# Side-chain swaps in an antibody Fv against TsaE

The target is the tRNA threonylcarbamoyladenosine biosynthesis protein TsaE from the Microgenomates group.

Target sequence: MEKVTREFTSKSAEETKSFAKNLAKKIKAGEIVALYGSLGAGKTTFVQGLVAGLGYEGRVFSPTFIFVRPYKLANSKHPPARLRQANRAGKTGNRKQKGKIKTLYHIDLYRVEKETDLKTLGIEEFLADKDAASVIEWPEKIDKILPKETIKIKIEIIGENERRIKVDE

Starting Fv, numbered sequentially along each chain: VH: QVQLQESGPGLVEPSGTLSLTCAVSGGSSISGYMWTWVRQTPGTGLEWIGEINGDDQTLYNPSLKSRVTISVDKSKNQFSLKLSSVIAADTAAYYCARQQQMGNGLAYWGQGTLVTVSS VL: DIQMTQSPSSLSASVGDRVSITCRASQNVSKFLNWYQQKPGKAPKLLINAAKKLQSGVPSRVSGSGSGTDFTLTISSLQSEDFATYYCQQRFDDPLTFGQGTKVEIK

Every structure and binding outcome described here is a computational prediction rather than a measurement.

## VL p.Gln27Arg

The VL p.Gln27Arg mutant is expected to be a much weaker binder than the starting design. VL Gln27, in CDR-L1, hydrogen-bonds to target Lys72, whereas the mutant cannot be placed reliably on the target. Arginine probably fails because it replaces a neutral hydrogen-bond acceptor with a positive charge beside the lysine. The starting sequence remains the working design.

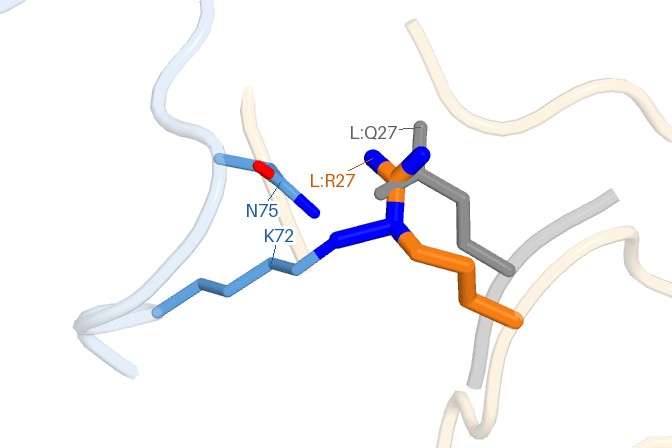
VL p.Gln27Arg near target Lys72 and Asn75, with the old side chain gray, the new one orange and target residues blue. Only one of the repeated predictions is pictured each time, with dashes for its possible hydrogen bonds; some don't hold up in repeat predictions, and the text doesn't count them.

## VL p.Phe92Glu

Swapping VL Phe92 for glutamate is predicted to diminish binding sharply. This CDR-L3 ring rests against Pro70, Lys72 and Thr103 in the target's strands, and with glutamate the binding mode becomes uncertain. Although an acid could in principle pair with the lysine, the site appears to depend on a broad nonpolar surface. The phenylalanine stays.

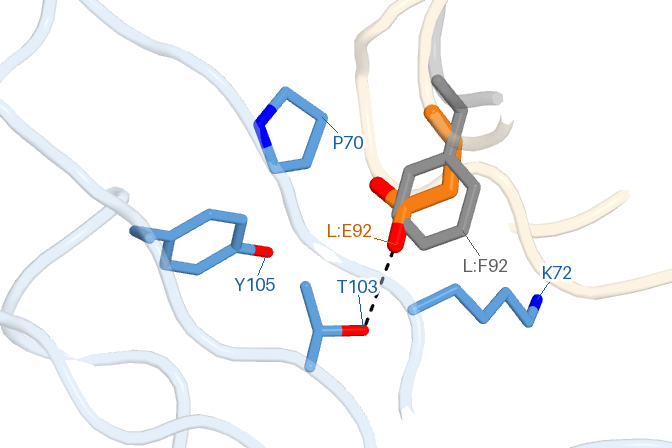
VL p.Phe92Glu with target Pro70, Lys72, Thr103 and Tyr105.

## VH p.Gln100Ala

VH p.Gln100Ala is predicted to boost binding. Neither residue at this CDR-H3 position makes a persistent target contact, but in the mutant VH Met102 gains contact with target Thr120, and VH Asn104 with target Ile66. The benefit therefore seems indirect, perhaps because a smaller side chain lets the loop settle closer. This mutant becomes the working design.

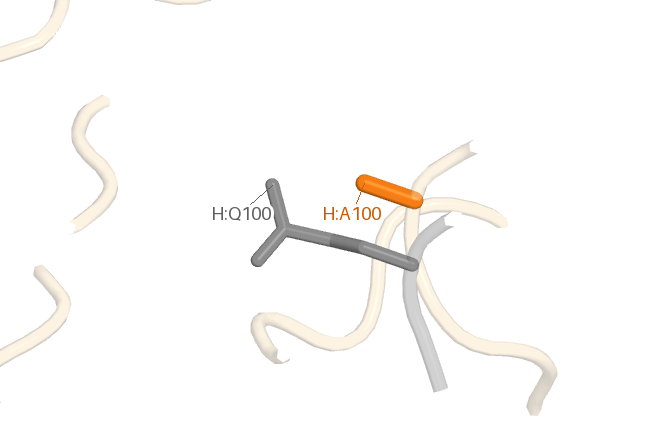
VH p.Gln100Ala, with no target residue close enough to be drawn.

## VH p.Tyr33Val

With VH p.Tyr33Val, the Fv is expected to be a far weaker binder. The CDR-H1 tyrosine only grazes target Phe65, yet the valine mutant has no dependable modelled position on the target. So light a contact does not explain the loss; the ring may instead support the surrounding binder loops. The swap is dropped.

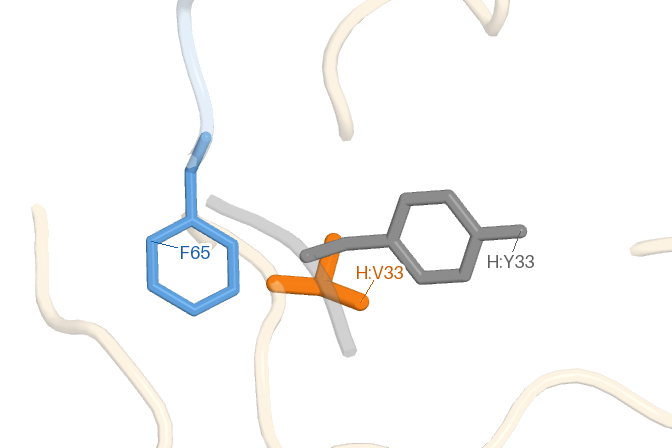
VH p.Tyr33Val near target Phe65, with the mutant laid onto the earlier design's pose.

## VH p.Gln99Asp

The VH p.Gln99Asp swap is predicted to diminish binding. In the working design, this CDR-H3 glutamine hydrogen-bonds to the backbone of target Phe65, while aspartate only lies against target Ile66. The salt bridge to target Glu125 from VL Lys53 also disappears, and one from VL Lys31 forms. Aspartate is shorter and lacks the amide's donor group, which plausibly costs the backbone bond. Glutamine is retained.

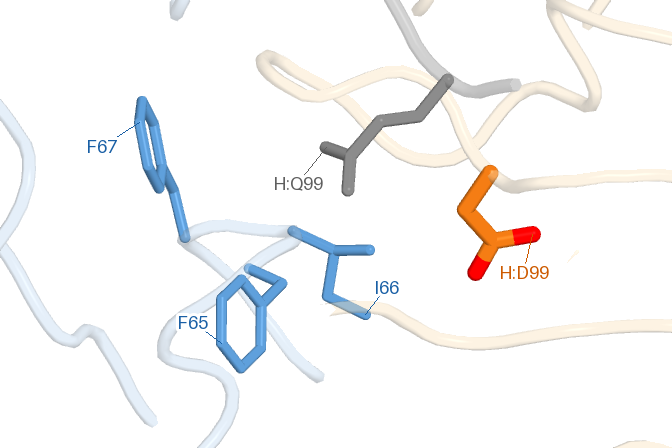
VH p.Gln99Asp with target Phe65, Ile66 and Phe67.

## VL p.Phe32Leu

Predicted binding is essentially unchanged by VL p.Phe32Leu. The CDR-L1 phenylalanine sits in a hydrophobic patch formed by target Val68, Pro70, Tyr105 and Phe126. Leucine keeps only Pro70 and Phe126, which suggests that a fairly large aliphatic group can stand in for the ring. With no gain, the working design keeps phenylalanine.

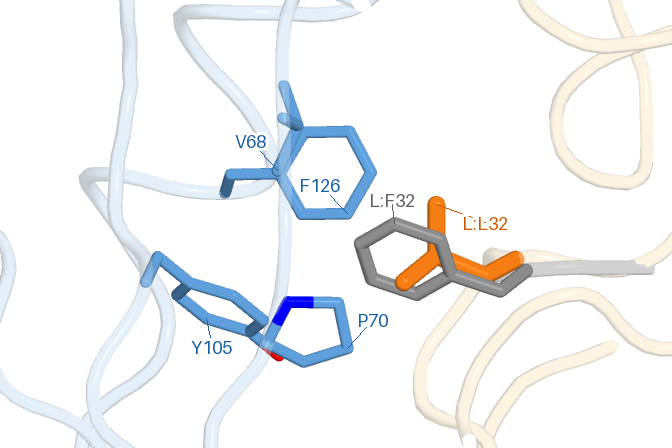
VL p.Phe32Leu with target Val68, Pro70, Tyr105 and Phe126.

## VH p.Gly54Leu

The VH p.Gly54Leu mutant is expected to be a weaker binder. In CDR-H2, glycine just brushes target Phe65, and leucine makes fuller contact with it. VH Gln99 also gains packing against that ring, but VH Asn53 loses it. The added bulk may displace its neighbor, or the loop may need glycine's backbone freedom. The swap is not kept.

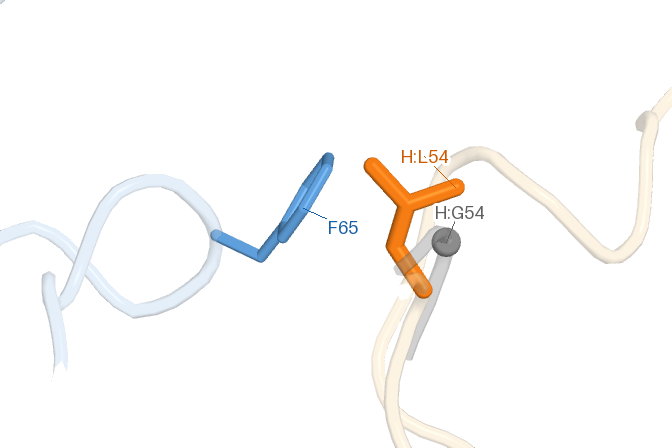
VH p.Gly54Leu beside target Phe65.

## VH p.Leu59Arg/p.Gly103Tyr with VL p.Ser30Gln

Together, VH p.Leu59Arg/p.Gly103Tyr and VL p.Ser30Gln are predicted to diminish binding greatly. VH Arg59, in CDR-H2, preserves leucine's contact with target Phe61 but brings a like charge up against target Arg69. In CDR-H3, VH Gly103 skims target Phe65, Phe67 and Leu121, whereas tyrosine presses against Leu121 and hydrogen-bonds to its backbone. VL Gln30, in CDR-L1, keeps serine's hydrogen bond to target Tyr105, trades packing there for target Thr103, and bonds to that threonine too.

Elsewhere, VH Gln99 loses its backbone hydrogen bond and VL Lys53 its salt bridge, while VL Lys31 goes from touching target Glu125 to pairing with its charge. Repulsion and crowding are both plausible causes, but no single swap can be blamed. None is carried forward.

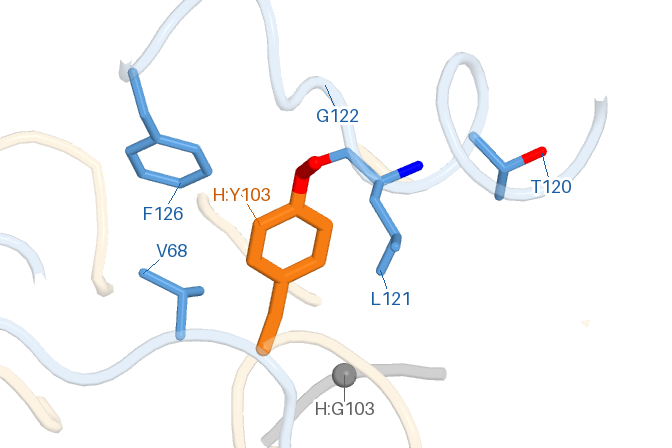
VH p.Gly103Tyr with target Val68, Thr120, Leu121, Gly122 and Phe126, the old binder laid onto the new pose.

## VL p.Phe32Arg

VL p.Phe32Arg is expected to bind about as well as the working design. Of the ring's hydrophobic partners, arginine keeps only target Phe126, and it adds a hydrogen bond to the backbone of target Ile66. The pose shifts: VL Phe92 reaches target Phe126, VL Asp93 meets target Pro70, and VL Lys31 replaces VL Lys52 in pairing with target Glu125. The VH Met102 contact with target Thr120 and the VL Ser30 bond to target Tyr105 are lost. These gains and losses apparently cancel, and the working design stands.

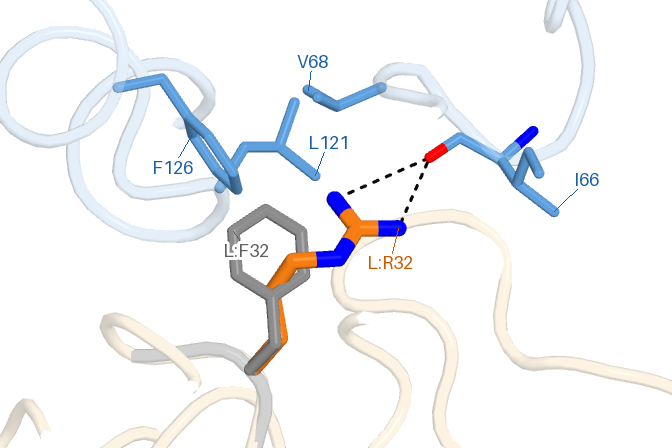
VL p.Phe32Arg with target Ile66, Val68, Leu121 and Phe126, the old binder laid onto the new pose.

## VL p.Phe32Thr

The VL p.Phe32Thr swap is predicted to diminish binding severely. Threonine touches target Phe126 but loses Val68, Pro70 and Tyr105. Since leucine and arginine are both tolerated, the position seems to need reach more than aromaticity, and the short, polar threonine probably leaves the patch unfilled. Phenylalanine again stays.

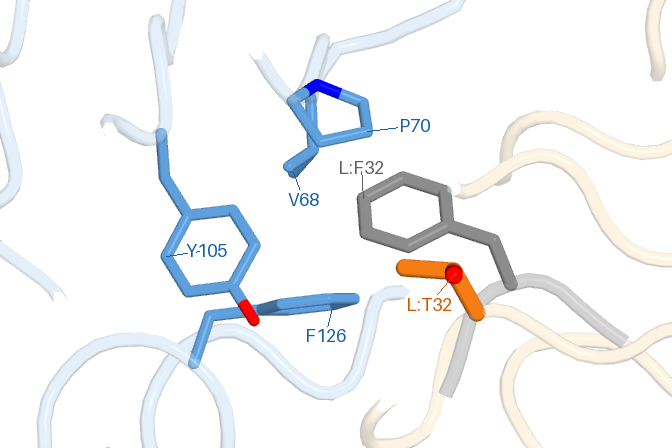
VL p.Phe32Thr with target Val68, Pro70, Tyr105 and Phe126.

## VL p.Lys53Gly

An Fv carrying VL p.Lys53Gly is expected to be a weaker binder. The CDR-L2 lysine forms a salt bridge with target Glu125 and a hydrogen bond to the backbone of target Lys119, both in helical regions. Glycine makes no lasting contact, and VH Met102 loses target Thr120. VL Asp93 gains packing and a salt bridge with target Lys72, but these apparently do not make up for the lysine's long, charged link. The swap is discarded.

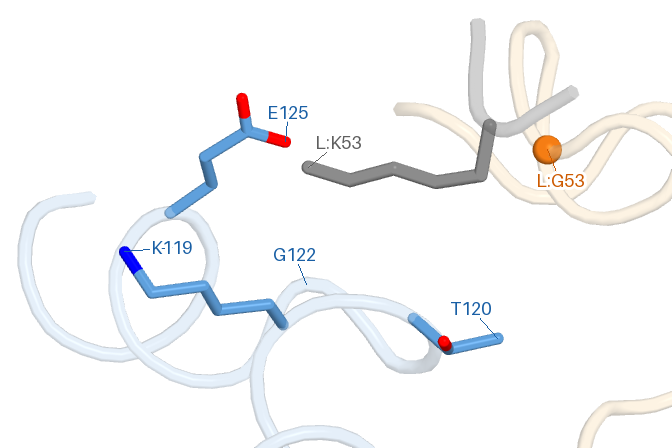
VL p.Lys53Gly with target Lys119, Thr120, Gly122 and Glu125.

## VH p.Gly103Ile

Introducing VH p.Gly103Ile is predicted to diminish binding. Isoleucine exchanges glycine's faint contacts with target Phe65, Phe67 and Leu121 for a marginal one with Ile66. VH Asn104 loses target Ile66, and the VH Gln99 backbone bond and VL Lys53 salt bridge both vanish, as in the mutant containing VH Tyr103. This shared pattern suggests that bulk here disturbs how CDR-H3 sits. Glycine remains.

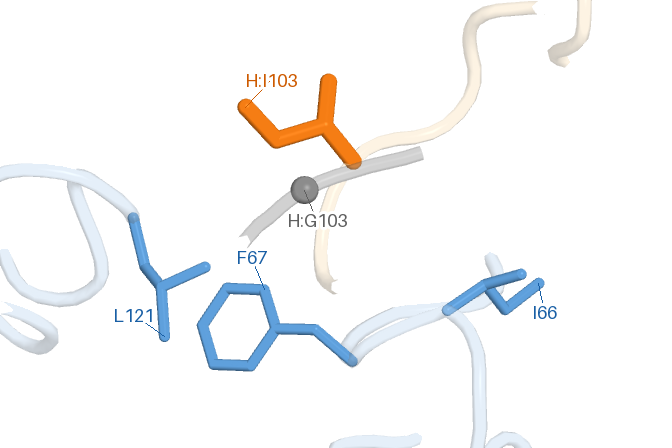
VH p.Gly103Ile with target Ile66, Phe67 and Leu121.

## VH p.Gly32Asn/p.Asn53Val/p.Thr58Trp

The VH p.Gly32Asn/p.Asn53Val/p.Thr58Trp mutant is expected to be a stronger binder. In CDR-H1, VH Gly32 only lightly touches target Phe65 and Arg111, whereas asparagine hydrogen-bonds to Arg111 through its backbone. In CDR-H2, VH Asn53 lies against target Phe65, and valine contacts Phe61 instead. VH Trp58 preserves threonine's backbone hydrogen bond to target Arg59, an interaction that needs no particular side chain. Nonpolar valine plausibly suits the aromatic target loop, but the swaps are not tested separately, so none can be credited alone. All three enter the working design.

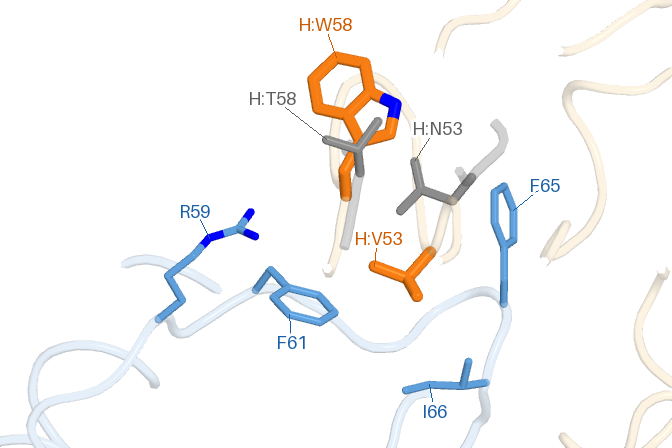
VH p.Asn53Val/p.Thr58Trp with target Arg59, Phe61, Phe65 and Ile66.

## VL p.Asp94Glu

Lengthening the acid with VL p.Asp94Glu is predicted to boost binding. This CDR-L3 aspartate pairs with target Arg69 in the starting model but has no stable contact in the working design. Glutamate restores the salt bridge, probably because its extra methylene spans the gap. The gain comes despite loss of the VH Asn32 backbone bond to target Arg111, and the swap is kept.

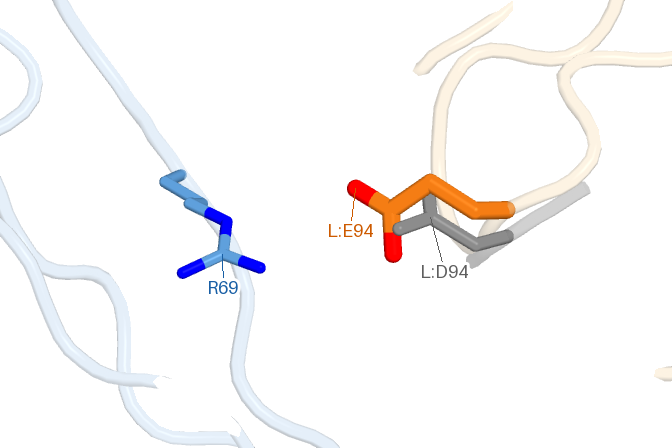
VL p.Asp94Glu with target Arg69.

## Final design and target preferences

The best design combines VH p.Gly32Asn/p.Asn53Val/p.Thr58Trp/p.Gln100Ala with VL p.Asp94Glu. It is expected to be a much stronger binder than the starting Fv, and its interface is modelled with confidence.

Final sequence: VH: QVQLQESGPGLVEPSGTLSLTCAVSGGSSISNYMWTWVRQTPGTGLEWIGEIVGDDQWLYNPSLKSRVTISVDKSKNQFSLKLSSVIAADTAAYYCARQAQMGNGLAYWGQGTLVTVSS VL: DIQMTQSPSSLSASVGDRVSITCRASQNVSKFLNWYQQKPGKAPKLLINAAKKLQSGVPSRVSGSGSGTDFTLTISSLQSEDFATYYCQQRFDEPLTFGQGTKVEIK

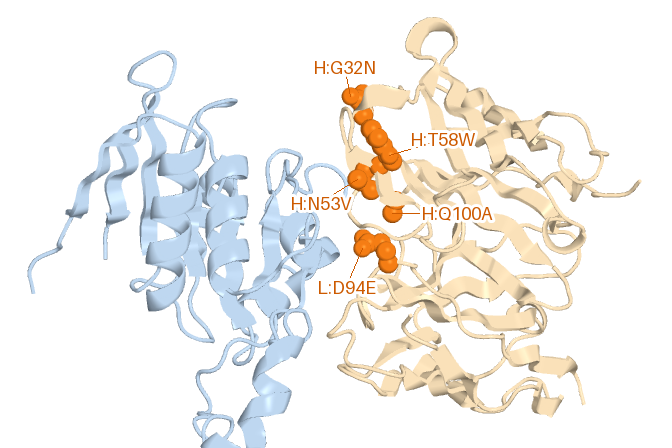
The whole final complex, with the target pale blue, the binder pale orange and side chains that differ from the start as orange spheres.

The predictions favor nonpolar cover for the target's hydrophobic surfaces. VH Met34, Val53 and Leu59 cover target Phe61 and Ile66, while VH Met102 lies across target Phe67, Asp117, Thr120 and Leu121. The patch around target Pro70 and Phe126 suits an aromatic VL Phe92 and a sizeable residue at VL position 32, whether phenylalanine, leucine or arginine.

Among polar contacts, the models favor a long acid at VL position 94 for target Arg69, and VL Lys53, alongside VL Lys52, for target Glu125. Neutral hydrogen bonders complete the interface: VH Gln99 to the target Phe65 backbone, VH Gln57 to target Arg59, VL Gln27 to target Lys72 and VL Ser30 to target Tyr105.

The predictions also favor keeping VH Tyr33 and leaving VH positions 54, 100 and 103 small. They argue against acids at VH 99 or VL 92, a short polar residue at VL 32, and positive charge beside target Lys72 or, less certainly, Arg69.